The target is a CueP family metal-binding protein from Shewanella: MLKIISLSLMLTLIISTHADANTTLTQAQEFQSLNHIEAVEQARKWYKNNQNIKVQITSKEISASFSDGSHSSVEIPYDTFFVSIAPWINTTHPCTNHVPTGCTGELINKDMHLVIKDAESGKTIKNEKINTGNDGFIDLWLPRNKTLNVSIHYGSNTEIYLEAKETISTHTGERTCITSMKFKTKNEVRADPNGMDHKAHQ

The starting binder is a nanobody of 117 residues: QVQLVESGGGLVQPGGSLRLSCAASRSVSSFMYVGWYRQAPGKERESVASHIPGFAPKYADSVKGRFTISRDNAKNTVYLQMNSLKPEDTAVYYCTTAFDLVDPLSWGQGTQVTVSS

Predicted structure:
Amino acid sequence: MLKIISLSLMLTLIISTHADANTTLTQAQEFQSLNHIEAVEQARKWYKNNQNIKVQITSKEISASFSDGSHSSVEIPYDTFFVSIAPWINTTHPCTNHVPTGCTGELINKDMHLVIKDAESGKTIKNEKINTGNDGFIDLWLPRNKTLNVSIHYGSNTEIYLEAKETISTHTGERTCITSMKFKTKNEVRADPNGMDHKAHQ
Amino acid sequence: QVQLVESGGGLVQPGGSLRLSCAASRSVSSFMYVGWYRQAPGKERESVASHIPGFAPKYADSVKGRFTISRDNAKNTVYLQMNSLKPEDTAVYYCTTAFDLVDPLSWGQGTQVTVSS
């Protein structure tokens, strides 16, 4: 009886230690295993979770800093470009590289219409309904090495119709955060036919 | 559902003034859009004044310079100040609101304004 109990205890301890070792990954190791789409989705889940996690997105990578001082990054494929847009009416803040764990836009959970066209060819890249989400940002994966005309429309049930326009670049090194898209009334956005108001240089 | 109750309508002589009030069952600061519409007998309903935070108020040409829309967040009320009233201002006036610019407008039951000599 005593010998059988001792054998069971040893076998249980061996199994327990192996199982624990194989299932314990750090947050940095788990993040580094993600692809670029999954990494952005995970970063959005950390928005407002108070885990002392900072994620920054550049044209080349999605990098994370964790509370234990560790870091990891996920490369962005060379043919795609991440941009996040927070269109606004009253308030905004400047940003260059998007920080999905900390950046907050004014217009949260709003339905809008997005049109993106290639500025050189005029071809439509996107034409769709979108939602600004819990952080007030619209996340986009766009073709790289383009100059793109972005138009966002807001409103359908009032005599007031809002539009925001911007020209953006998806070349390597360009900003991943767009906070220059201020909504104007239809009359303000429909610039005088003799002059167009482009904010490509903001 | 938002409940909107207009008051302050009535009979007034040409050149007179009225202040319309719209009491809301929800915080006025939560509305992206507030507005006033009017409907004269035999005519279609028309926008008179509207406001979105961050923009100047918009007015119909026929009332510009005479009418003023405002919000009072503390009193939870939208106002329409109507000065230099004319017989053509005779209509039922409706308060309108929306939380979001893509939402259907909420409407009050209206208040009658009659301008007669």

Residues are numbered sequentially along each chain, without an antibody numbering scheme. The site consists mostly of target loops, with Tyr154 and Leu162 on strands. The binder's CDR3 lies along target residues 154 to 157 and reaches Lys110, while its CDR1 and CDR2 meet the target's Ile89, Ile160 and their neighbors. All structures and outcomes here come from computational prediction, and real binding may differ. Each trial is compared with the reference, the best design so far, which is initially the starting binder.

Trial 1 puts glutamine in place of Met32, a CDR1 residue that rests against the target's Ile89. The substitution is probably a wash for binding, and the reference stays. Gln32 leaves Ile89 to pack against and hydrogen-bond with the target's Tyr154. Elsewhere, the binder's Phe55 gains contact with Glu188, while its Tyr33 loses Thr158 and Glu159. These gains and losses may roughly cancel.

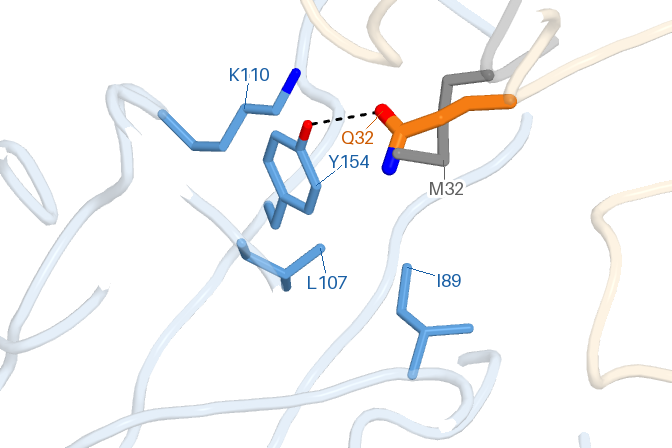
Glutamine in place of Met32 near the target's Ile89 and Tyr154, with the old side chain gray, the new one orange and target residues blue. These views use one predicted model apiece and draw its polar contacts as dashes; the text goes by what most predictions agree on, which may be fewer bonds.

Trial 2 combines isoleucine in place of Tyr33, tryptophan in place of Asp100 and isoleucine in place of Val102. Tyr33, in CDR1, covers target residues 158 to 160 and hydrogen-bonds to Glu159. In CDR3, Asp100 pairs with the target's Lys110 and hydrogen-bonds to Tyr154, while Val102 lies against Tyr154 and Gly155. The predicted effect on binding is strongly unfavorable. The variant cannot be placed reliably on the target. Losing the polar bonds could matter, but no single substitution can be blamed.

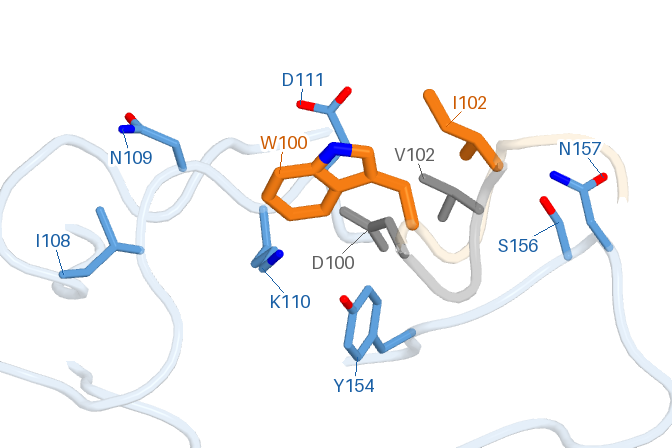
Tryptophan in place of Asp100 and isoleucine in place of Val102, overlaid on the reference pose near the target's Lys110, Tyr154 and Asn157.

Trial 3 puts tyrosine in place of Val102, which nestles against the target's Tyr154 and Gly155 and hydrogen-bonds through its backbone to Asn157. The expected consequence is weakened binding, so the reference stands. No dependable binding arrangement emerges. A phenol ring is plausibly too large for a spot so close to the target's backbone.

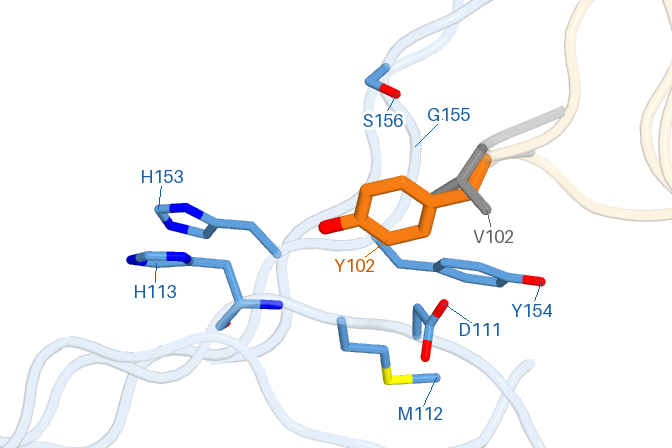
Tyrosine in place of Val102, overlaid on the reference pose near the target's His153, Tyr154 and Gly155.

Trial 4 puts methionine in place of Asp100, the binder's salt-bridge partner for the target's Lys110 and hydrogen-bond partner for Tyr154. For this variant, predicted binding is much lower, and its position on the target is uncertain. Methionine can pack against an aromatic ring but is uncharged and poor at hydrogen bonding, which suggests that the carboxylate is what counts here.

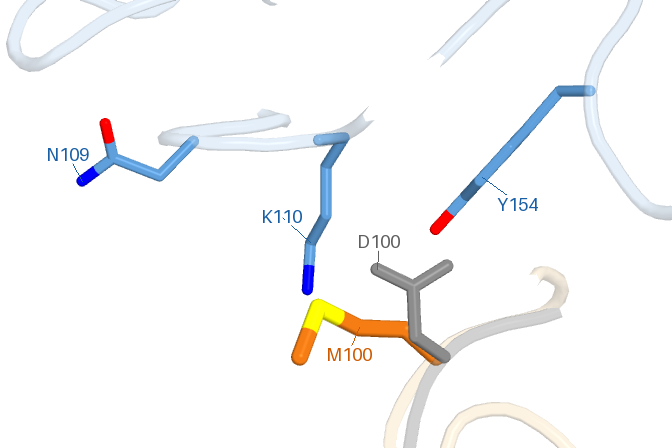
Methionine in place of Asp100, overlaid on the reference pose near the target's Lys110 and Tyr154.

Trial 5 puts threonine in place of Ile52, a CDR2 residue lying against the target's Ile160. A severe impairment of binding is probable, and the complex has no well-defined geometry. Threonine keeps the branched shape but is shorter and carries a hydroxyl, so it likely makes a poor partner for this hydrophobic patch.

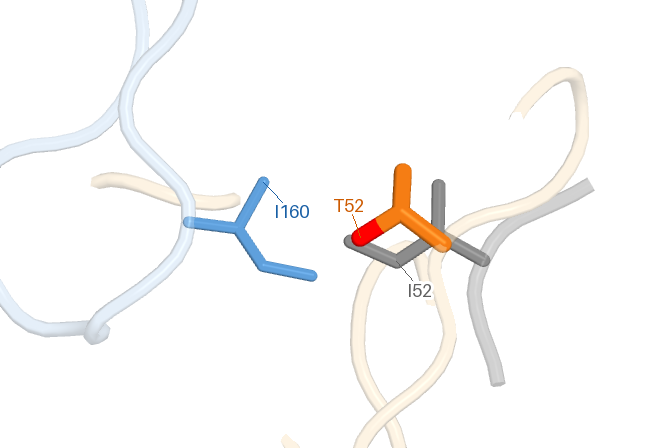
Threonine in place of Ile52, beside the target's Ile160.

Trial 6 puts asparagine in place of Asp103, a CDR3 residue that only grazes the target's Asn157. The computed effect on binding is essentially null, and the reference is unchanged. Asn103 makes the same faint contact. With size preserved and charge removed, the result suggests that this charge contributes little.

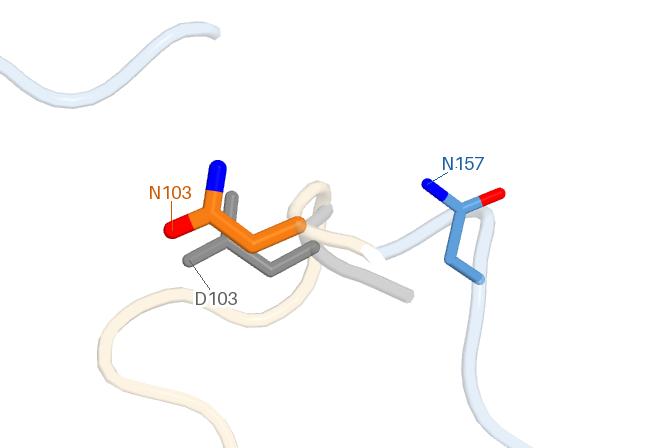
Asparagine in place of Asp103, near the target's Asn157.

Trial 7 puts valine in place of the same Asp103, at the edge of the interface by the target's Asn157. The predicted consequence is strengthened binding, and this variant becomes the reference. Val103 also just brushes Asn157, so the contacts do not explain the gain. A branched side chain might influence how CDR3 bends.

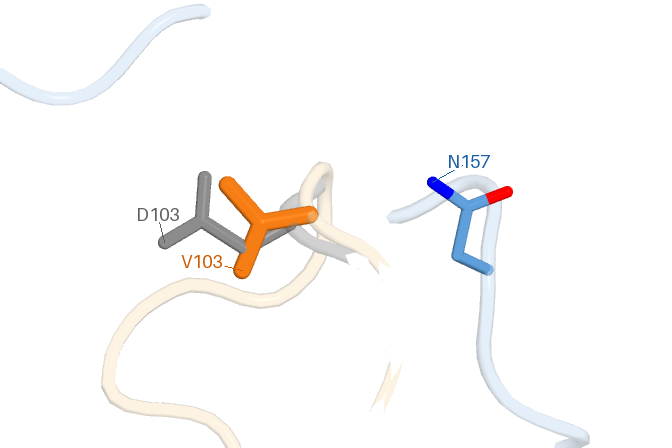
Valine in place of Asp103, near the target's Asn157.

Trial 8 puts leucine in place of Phe99, a CDR3 residue whose backbone hydrogen-bonds to the target's Lys110. With leucine, modelled binding is higher, and the substitution joins Val103 in the reference. Leu99 has only marginal contact with Lys110, so no new bond accounts for the result. Perhaps the smaller side chain lets the loop settle more easily.

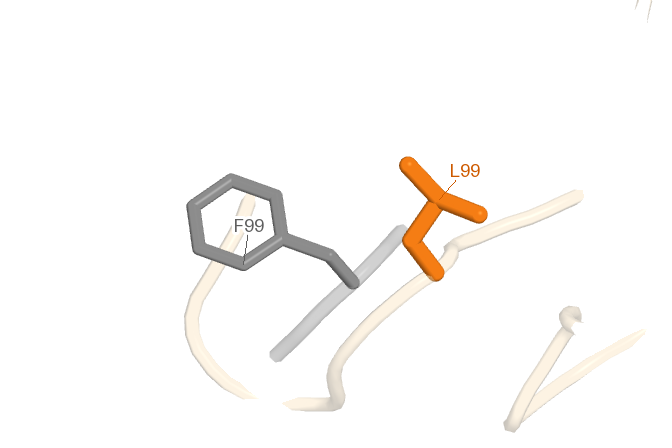
Leucine in place of Phe99, with no target residue close enough to be drawn.

Trial 9 puts threonine in place of Pro53, a CDR2 residue that skims the target's Ile89 and Asn90. This is a probable improvement in binding, and it is carried into the reference. Thr53 keeps only a slight touch on Ile89, which offers no explanation. Removing the proline ring frees the backbone and may help neighboring residues fit.

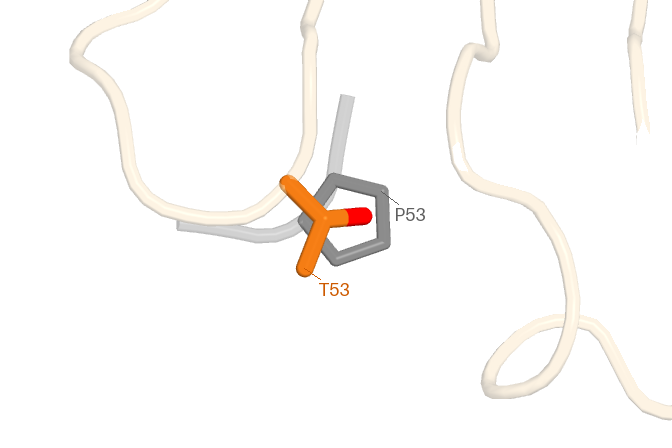
Threonine in place of Pro53, with no target residue near enough to be shown.

Trial 10 puts leucine in place of Pro57, which also sits in CDR2 but has no consistent contact with the target. The expected effect on binding is very unfavorable, and the proline stays. Leu57 likewise finds no lasting partner, and the binder's Met32 picks up the target's Tyr154. Neither observation explains the drop. This proline may hold CDR2 in a useful shape.

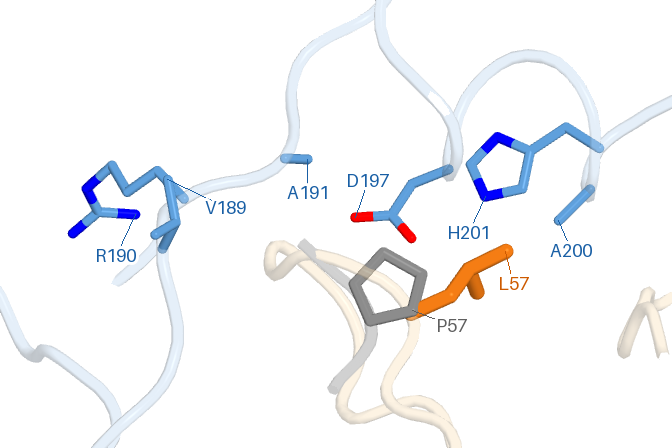
Leucine in place of Pro57, with the target's Val189, Arg190 and Ala191 among the residues drawn.

Trial 11 combines threonine in place of Phe55, glutamate in place of Lys58 and aspartate in place of Val103, restoring the original residue there. In CDR2, Phe55 spreads across the target's Ile89, Leu162, residues 183 to 185 and Glu188, while Lys58 hardly reaches Glu159 and Asn187. Val103 now grazes the target's Ser156. The computed consequence is stronger binding, and all three substitutions enter the reference.

Thr55 keeps only the contact with the target's Thr185, and Asp103 remains peripheral. Glu58 lies against Thr185 and Asn187 and hydrogen-bonds to both. A carboxylate is a good acceptor for their hydroxyl and amide groups and may make up for the lost aromatic packing, although this trial cannot assign credit to one substitution.

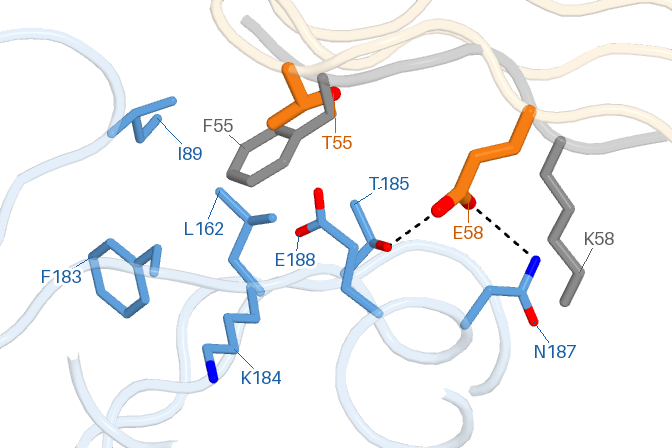
Threonine in place of Phe55 and glutamate in place of Lys58, near the target's Leu162, Thr185, Asn187 and Glu188.

Trial 12 combines arginine in place of Tyr33, lysine in place of Leu101 and tyrosine in place of Asp103. Tyr33 rests on the target's Ile160, and Asp103 brushes Ser156. Leu101, in CDR3, packs against the target's Tyr154 and Leu162 and shares a backbone hydrogen bond with Ser156. For this combination, predicted binding is far lower, and no reliable placement is found. Two positive charges on a hydrophobic surface are a plausible cause, but the tyrosine could also contribute.

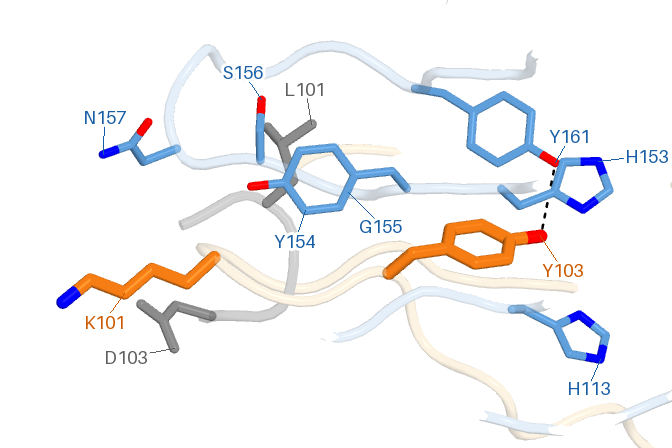
Lysine in place of Leu101 and tyrosine in place of Asp103, near the target's Tyr154, Ser156 and Asn157.

Trial 13 puts arginine in place of Asp103, which is only loosely in touch with the target's Ser156. A major impairment of binding is probable, with no trustworthy structure for the complex. Aspartate, asparagine and valine all fit here, so arginine's length or positive charge may be the problem, possibly by disturbing CDR3.

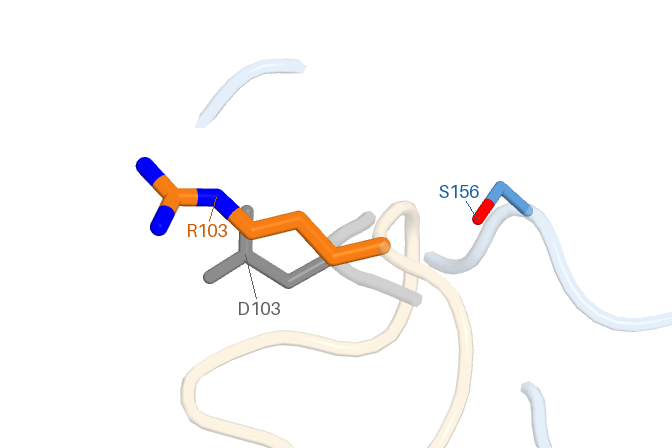
Arginine in place of Asp103, overlaid on the reference pose near the target's Ser156.

Trial 14 puts proline in place of Leu101, the residue that spans the target's Tyr154 and Leu162. The modelled effect on binding is sharply unfavorable, and leucine is retained. Pro101 keeps Tyr154 and the backbone bond to Ser156 but trades Leu162 for Ile160, while the binder's framework Tyr37 gains contact with Glu159. The compact ring probably fills the hydrophobic space less well and may also constrain the loop.

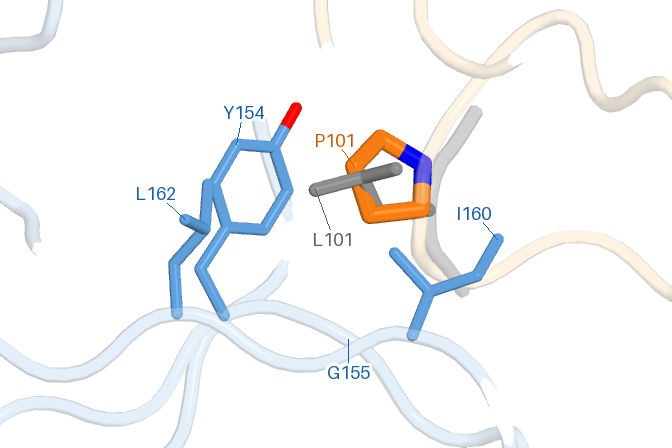
Proline in place of Leu101, among the target's Tyr154, Gly155, Ile160 and Leu162.

Trial 15 puts lysine in place of Asp100, which still bonds to the target's Lys110 and Tyr154. The expected consequence is greatly weakened binding, and the reference is kept. The variant takes up no convincing position on the target. Reversing the charge likely turns attraction to Lys110 into repulsion, and the methionine trial suggests that losing the carboxylate is already costly.

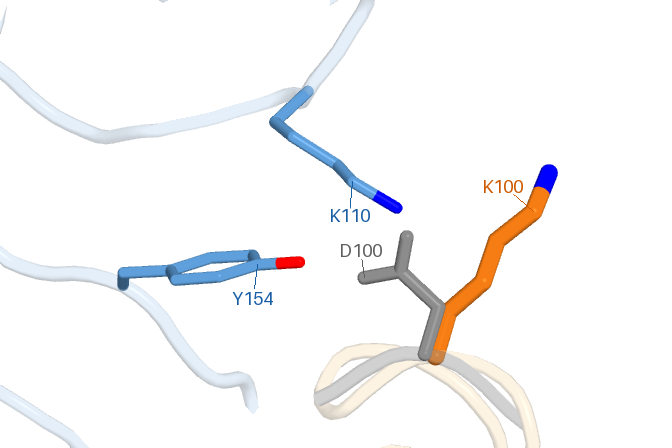
Lysine in place of Asp100, overlaid on the reference pose near the target's Lys110 and Tyr154.

The best design overall is the reference from trial 11: QVQLVESGGGLVQPGGSLRLSCAASRSVSSFMYVGWYRQAPGKERESVASHITGTAPEYADSVKGRFTISRDNAKNTVYLQMNSLKPEDTAVYYCTTALDLVDPLSWGQGTQVTVSS

It differs from the starting binder by Thr53, Thr55, Glu58 and Leu99, with position 103 back at aspartate. It is predicted to bind far better than the start, and its interface is modelled with confidence.

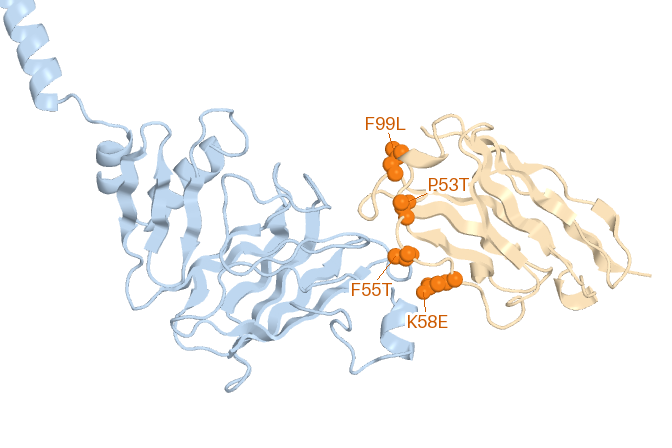
The whole final complex, with the target pale blue, the binder pale orange and the side chains that differ from the start as orange spheres.

Against this target, the predictions favor a hydrophobic center held between polar anchors. The binder's Leu101 covers the target's Tyr154 and Leu162, and a compact Val102 fits against Tyr154 and Gly155, with both backbones bonding to Ser156. The binder's Ile52 meets Ile160 and Leu162, while its Tyr33 and Leu105 also lie on Ile160. One anchor is the binder's Asp100, whose carboxylate engages the target's Lys110 and Tyr154. The other is its Glu58, bonded to Thr185 and Asn187 alongside a small Thr55, though these two are tested only in combination.

Away from the main contacts, the predictions favor leucine at binder position 99, threonine at 53, proline at 57 and a small side chain at 103. They argue against a neutral or positive residue at 100, a shorter polar one at 52, proline at 101, a bulky aromatic at 102 and arginine at 103.